Side-chain replacements in a nanobody against a SEC-C domain-containing protein

The target is a SEC-C domain-containing protein from Pseudonocardiaceae, or possibly one domain of it: MTLSVFWPPAEHAKLVARWPHLVAEVGATWDEHRQLVERHCALVTRAGHGVNQTPGNVADFEAFLRDNGVRKPSAEDLLAYPDLRTGPAMIPWPPARGATCWCGSGRKYKQCCRPHGLGSLD

The starting nanobody is: EVQLVESGGGLVQPGGSLTLSCAASGFTFSLFHMAWYRQAPGKKRELVAAIFSEGIPLYMDSVKGRFTISRDNAKNSVYLQMNSLRAEDTAVYYCARLFVLAIGASSWGQGTLVTVSS

The site is mostly helical, mixing nonpolar target residues such as Val37, Val44 and Leu79 with the polar Glu25, His40 and Glu76. The nanobody meets it with all three binding loops, CDR1, CDR2 and CDR3. Numbering is sequential along each chain and follows no antibody scheme. All structures and outcomes here are computed predictions, not laboratory measurements.

Each variant is made from, and compared with, the best design so far, called the template.

What happens when L58M puts methionine into CDR2 of the starting nanobody?

Result: Predicted affinity is about the same, and the template stands. Leucine rests against target Leu121, whereas methionine only grazes target Leu43, which suggests that the Leu121 contact matters little.

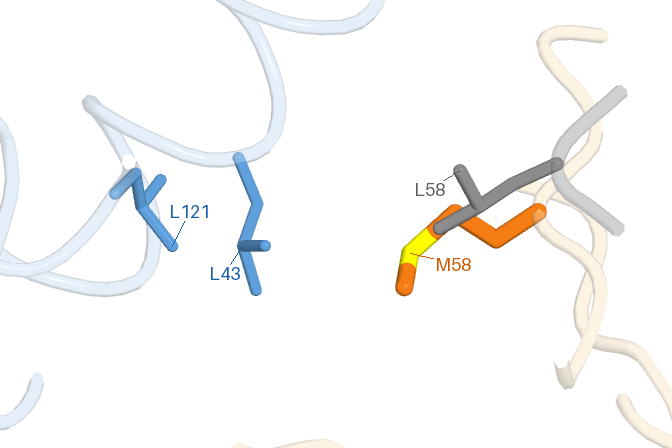
L58M near target Leu43 and Leu121, with the old side chain gray, the new one orange and target residues blue. In every panel, a dashed line is a polar contact in that particular model; the discussion ignores those that don't recur across predictions.

How does F52K, a lysine for a phenylalanine in CDR2, fare?

Result: Predicted affinity falls sharply. The binder's Phe52 lies against target Val44 and Ala47, while the lysine variant cannot be placed reliably on the target. A charged group probably suits this nonpolar patch poorly, and phenylalanine stays.

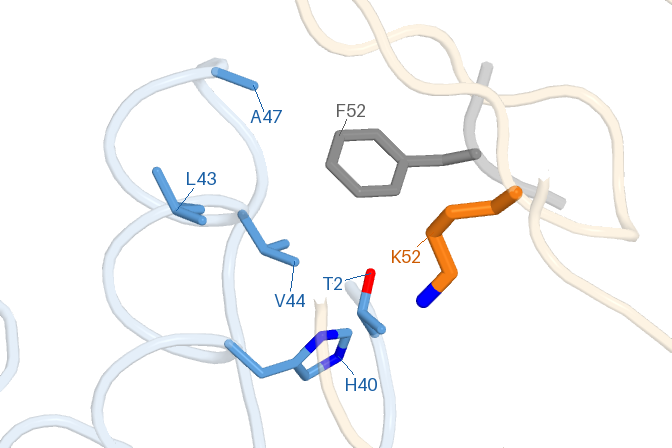
F52K with target Thr2, His40, Leu43, Val44 and Ala47.

What does V100Y do in CDR3?

Result: The modelled interaction gets weaker, so valine is kept. Both residues hydrogen-bond through their backbone to target Glu25 and contact Glu25 and Leu79, but tyrosine trades target Ala75 for Val26 and Leu78. Elsewhere, binder His33 loses its hydrogen bond to target His40, hinting that the larger ring shifts the fit.

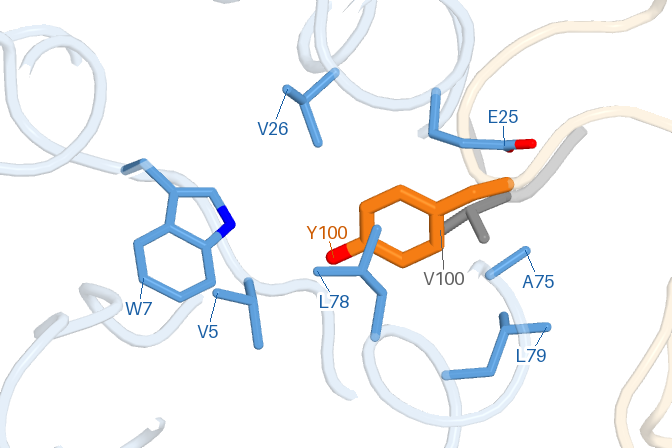
V100Y with target Glu25, Val26, Ala75, Leu78 and Leu79.

What follows from R97W, at the base of CDR3?

Result: This variant is a far poorer predicted binder and is dropped. Binder Arg97 only brushes target Ala75, and the tryptophan variant has no dependable pose, so the contacts do not explain the loss. Arginine may help to shape the loop.

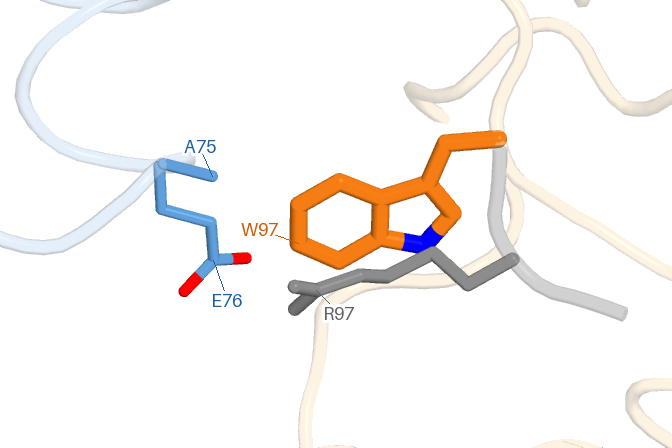
R97W near target Ala75 and Glu76.

How does L101Y, a tyrosine for a leucine in CDR3, compare?

Result: Predicted affinity increases, and the variant becomes the template. Tyrosine keeps leucine's contacts with target Leu36 and Val37, reaches Val26 and His33 as well, and hydrogen-bonds to the backbone of target Val5. A long ring with a polar tip appears to fill this space more completely while finding a partner for its hydroxyl.

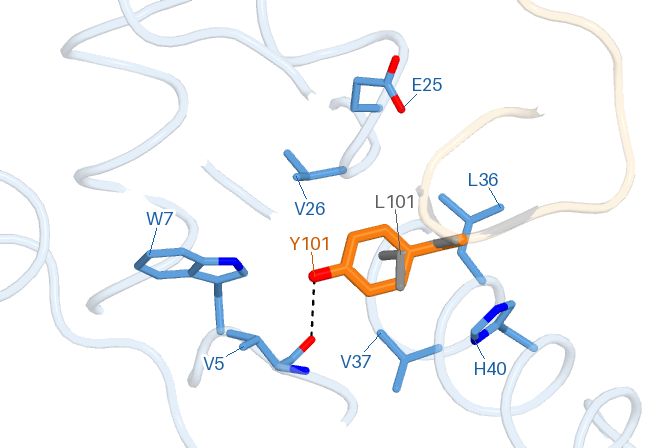
L101Y with target Val5, Val26, Leu36 and Val37.

What is the joint effect of F52W and I56S in CDR2 with F99M and V100M in CDR3?

Result: The set is predicted to impair binding severely and is discarded. In the template, Phe52 and Ile56 together cover target Val44, Ala47 and His49, while binder Phe99 meets target Ala24 and binder Val100 meets target Ala75 and Leu79. Reshaping all these nonpolar side chains leaves no trustworthy pose, and no single replacement can be blamed.

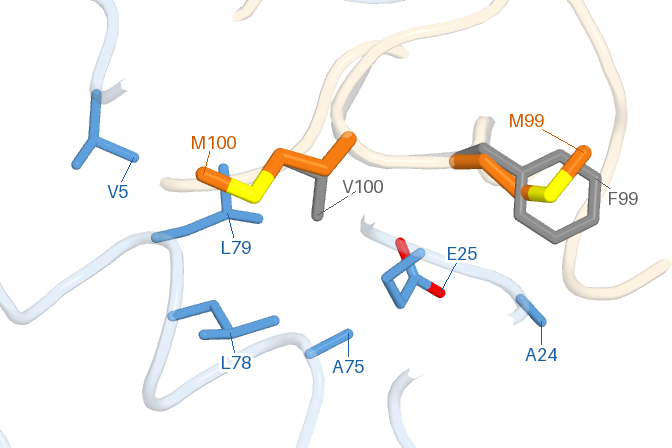
V100M and F99M with target Ala24, Glu25, Ala75 and Leu79.

What about L31F in CDR1, F52V and E54L in CDR2, and Y101G in CDR3?

Result: The modelled interaction gets much weaker, leaving the template in place. The variant's position on the target is uncertain. Glycine removes the ring that reached target Val5, leucine cannot reproduce the glutamate's hydrogen bond to target Thr2, and valine offers target Val44 less surface. Any of these could contribute, as could the bulkier residue facing target Glu76 and Leu79.

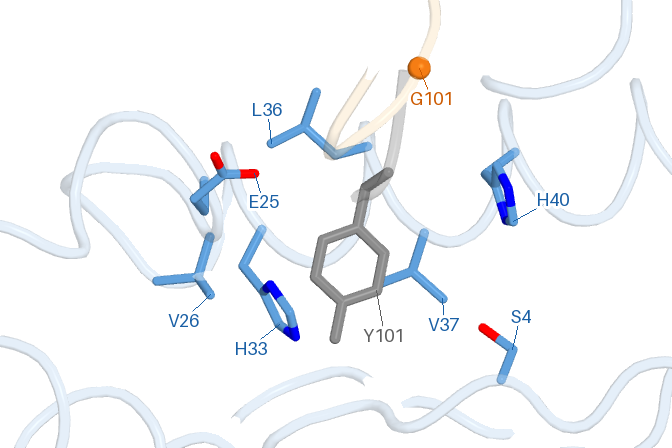
Y101G, laid onto the earlier design's pose, with target Val26, His33, Leu36 and Val37.

Does F99I, alone in CDR3, make a difference?

Result: Predicted affinity decreases, and the replacement is not kept. Phenylalanine sits against target Ala24, whereas isoleucine hardly reaches Ala24 or Glu25. Binder Val100 and Ile103 gain some packing, but binder His33 loses its hydrogen bond to target His40, and the losses seem to outweigh the gains.

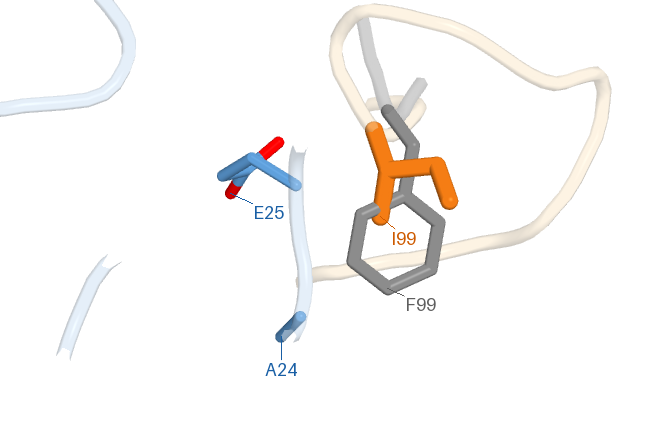
F99I beside target Ala24 and Glu25.

How does the nanobody respond to E54D in CDR2 with V100Y, A102S and I103V in CDR3?

Result: It becomes a poorer predicted binder, so none is adopted. Binder Asp54 keeps the hydrogen bond to target Thr2 but loses the packing against Thr2 and His49. Binder Tyr100 bonds to the backbone of target Leu3, giving up valine's bond to Glu25 and contact with Ala75. Binder positions 102 and 103 make little contact before or after. The outcome agrees with V100Y alone, though the other replacements may share in it.

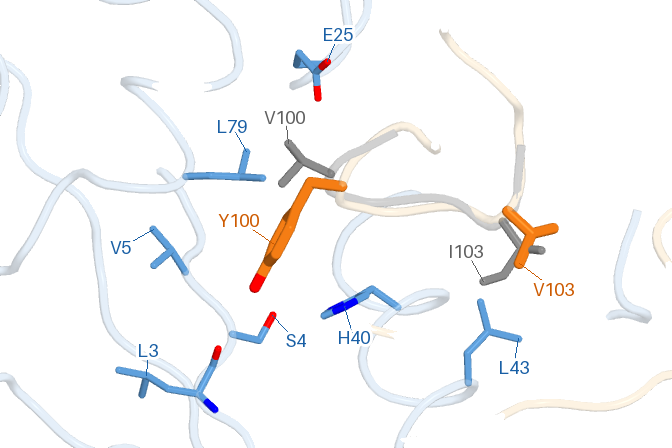
V100Y and I103V with target Leu3, Glu25, His40, Leu43 and Leu79.

What comes of combining L31K in CDR1, F52I in CDR2, and A102S and I103V in CDR3?

Result: Predicted affinity falls steeply, and the template is unchanged. Binder Lys31 forms a salt bridge with target Asp83 but gives up leucine's packing against Glu76 and Leu79. Binder Ile52 merely skims target Ala47 and His49, leaving Val44. In CDR3, Ser102 stays marginal and Val103 settles against target Leu43. The new contacts apparently cannot repay the lost packing.

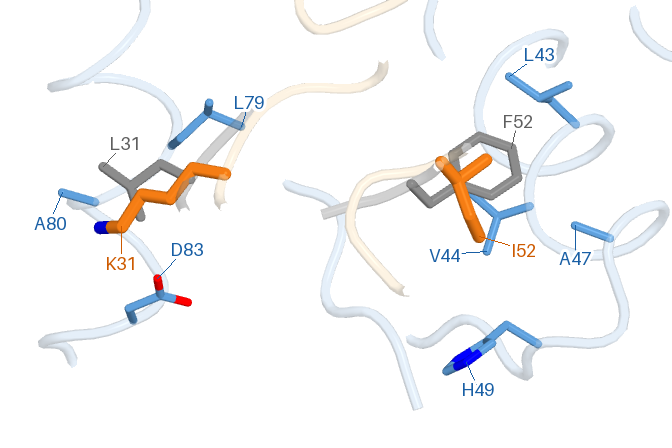
F52I and L31K with target Val44, Ala47, His49, Leu79 and Asp83.

What comes of F32Y in CDR1, F52Y in CDR2, and F99D and I103L in CDR3?

Result: The modelled interaction gets stronger, and all four pass into the new template. Binder Tyr32 adds a hydrogen bond to the backbone of target Glu76, and binder Tyr52 lies against target His40 and Val44. Binder Leu103 packs against target Leu36 and Arg39, where isoleucine made only glancing contacts, and the backbone of binder Tyr101 now bonds to target His40. There are losses too: Asp99 leaves target Ala24, and binder His33 and Glu54 lose their hydrogen bonds. The credit belongs to the set.

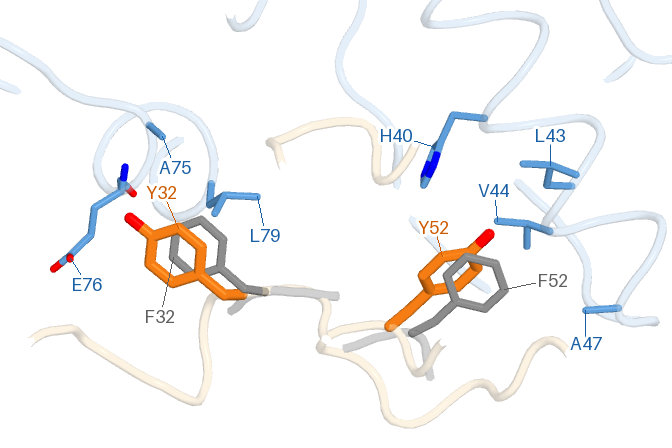
F32Y and F52Y with target His40, Val44, Glu76 and Leu79.

What happens when Y52F returns phenylalanine to CDR2?

Result: Predicted affinity rises, making this variant the template. The ring keeps target His40 and Val44 and adds Leu43. This largely nonpolar patch seems to prefer a ring without a hydroxyl, so the preceding gain probably came from the other replacements.

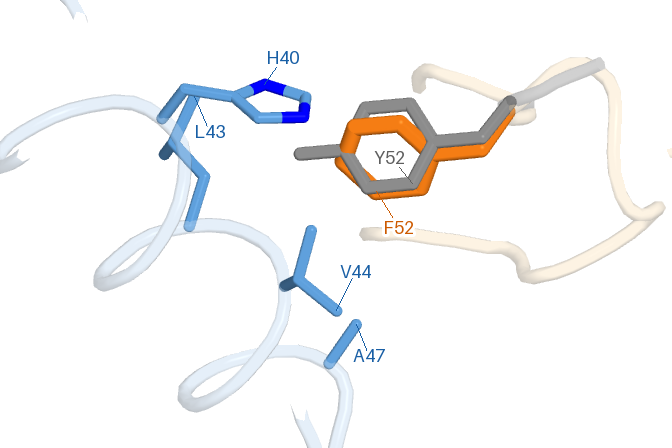
Y52F with target His40, Leu43, Val44 and Ala47.

What does the charge reversal D99K do in CDR3?

Result: It is predicted to impair binding, so aspartate stays. Both side chains only brush target Glu25, and simple charge attraction would have favored lysine. The cause may be indirect: despite some packing gained elsewhere, binder Tyr101 loses its backbone bond to target His40, and binder Leu58 and Leu103 lose target Ala47 and Leu36, respectively.

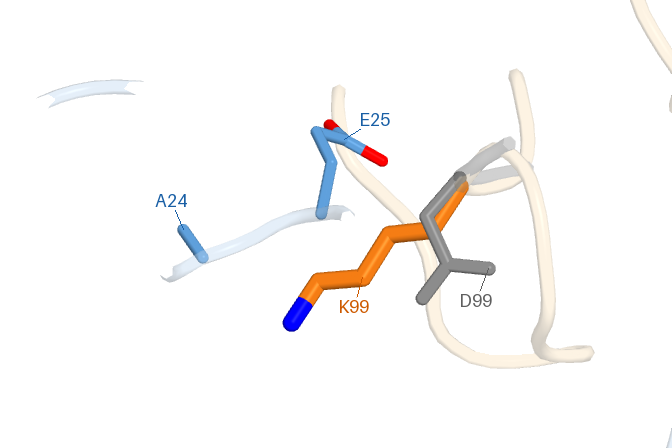
D99K beside target Ala24 and Glu25.

How do T28V and Y32F in CDR1 fare alongside F52L and E54D in CDR2?

Result: Predicted affinity decreases greatly, and the set is rejected. Binder Thr28 and Tyr32 both lose hydroxyls that can bond to target Glu76, and position 52 loses the ring that covered target His40, Leu43 and Val44. Binder Glu54 was scarcely in contact. Without a reliable pose for the variant, the cause remains open.

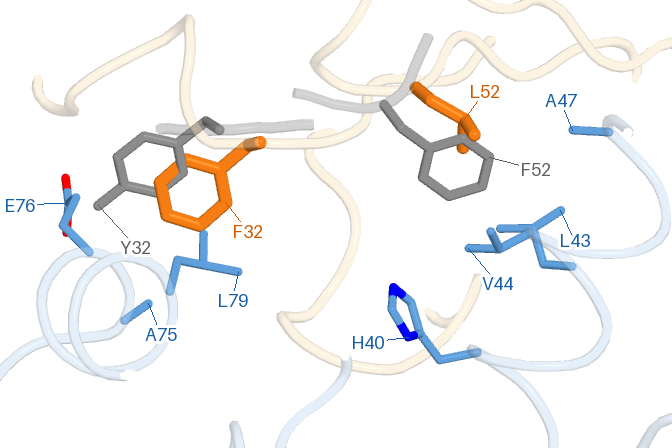
Y32F and F52L with target His40, Leu43, Val44, Glu76 and Leu79.

What does Y32F do by itself?

Result: Predicted affinity holds roughly level, and the template keeps tyrosine. Phenylalanine loses the bond to the backbone of target Glu76 but adds contact with Ala75, while binder Leu31 regains target Leu79. Packing appears to offset the hydrogen bond, so this replacement alone does not account for the previous fall.

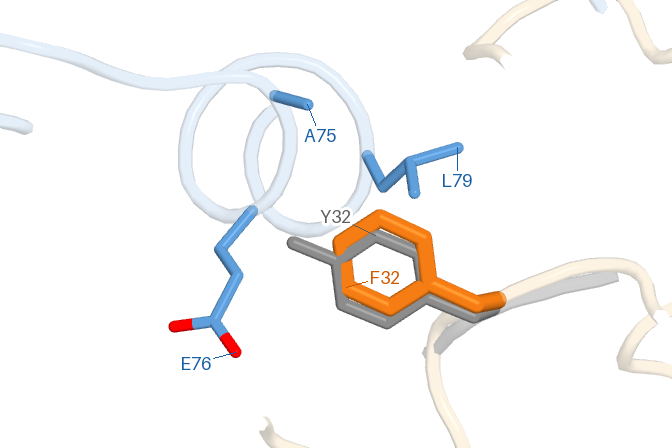
Y32F with target Ala75, Glu76 and Leu79.

What is the effect of F27R, an arginine for a phenylalanine in CDR1?

Result: The variant is a much poorer predicted binder and is set aside. Binder Phe27 only grazes target Glu76, and arginine makes no lasting contact. However, binder Leu31 loses its packing against that glutamate, and binder Tyr32 moves its hydrogen bond from the glutamate's backbone to its side chain. Phe27 may support CDR1 from within.

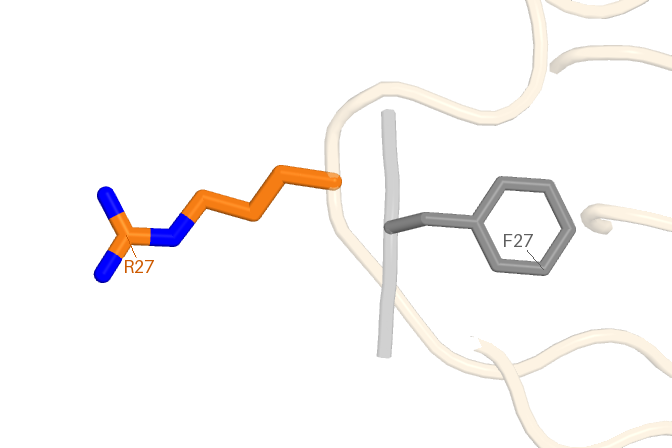
F27R, with the old binder laid onto the new pose and no target residue close enough to draw.

How does L58I, an exchange of isomers in CDR2, compare?

Result: The modelled interaction is about as strong as before, and leucine stays. Isoleucine keeps target Ala47 and swaps Arg46 for Leu43, while binder Asp99 comes close to the like-charged target Glu25. As with methionine, the position seems tolerant of a similar nonpolar side chain.

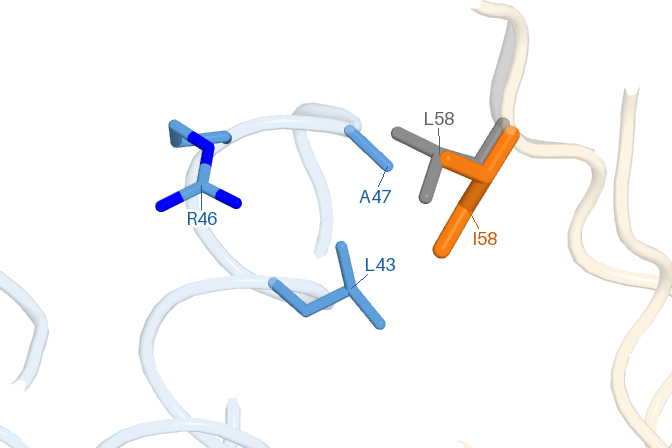
L58I with target Leu43, Arg46 and Ala47.

The best design overall is the template produced by Y52F: EVQLVESGGGLVQPGGSLTLSCAASGFTFSLYHMAWYRQAPGKKRELVAAIFSEGIPLYMDSVKGRFTISRDNAKNSVYLQMNSLRAEDTAVYYCARLDVYALGASSWGQGTLVTVSS

It differs from the start by F32Y, F99D, L101Y and I103L, and it is a far better predicted binder with a confidently modelled interface.

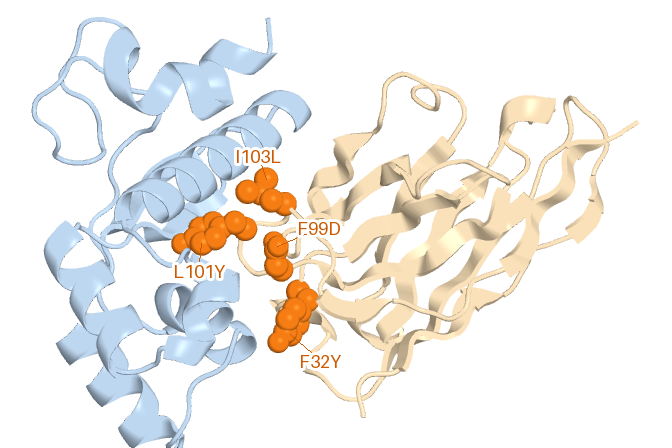
The whole final complex, with the target pale blue, the binder pale orange and the side chains that differ from the start as orange spheres.

Against this target, the predictions favor two aromatic anchors on the binder. Tyr101 packs against target His33, Val37 and His40 and hydrogen-bonds to the backbone of Val5. Binder Phe52 covers target His40, Leu43 and Val44, with tyrosine a weaker substitute. In CDR3, the compact Val100 bonds through its backbone to target Glu25 and fits against Ala75, Leu78 and Leu79. Binder Leu103 adds packing along target Leu36, Arg39 and Leu43, though its benefit is not isolated.

Around these, the favored design gathers binder Thr28, Leu31 and either tyrosine or phenylalanine at 32 on target Glu76, and pairs framework Asp61 with target Arg46 in a salt bridge. Binder position 58 accepts several medium-sized nonpolar residues. At binder position 99, phenylalanine does better than isoleucine and aspartate better than lysine, following no simple rule.

The predictions argue against lysine at binder position 52 and tyrosine at 100. Every combination with tryptophan or an aliphatic residue at 52 also fares badly, although other replacements are always present. They likewise favor keeping binder Phe27 and Arg97, which hardly meet the target but whose replacement by arginine and tryptophan, respectively, greatly lowers predicted affinity.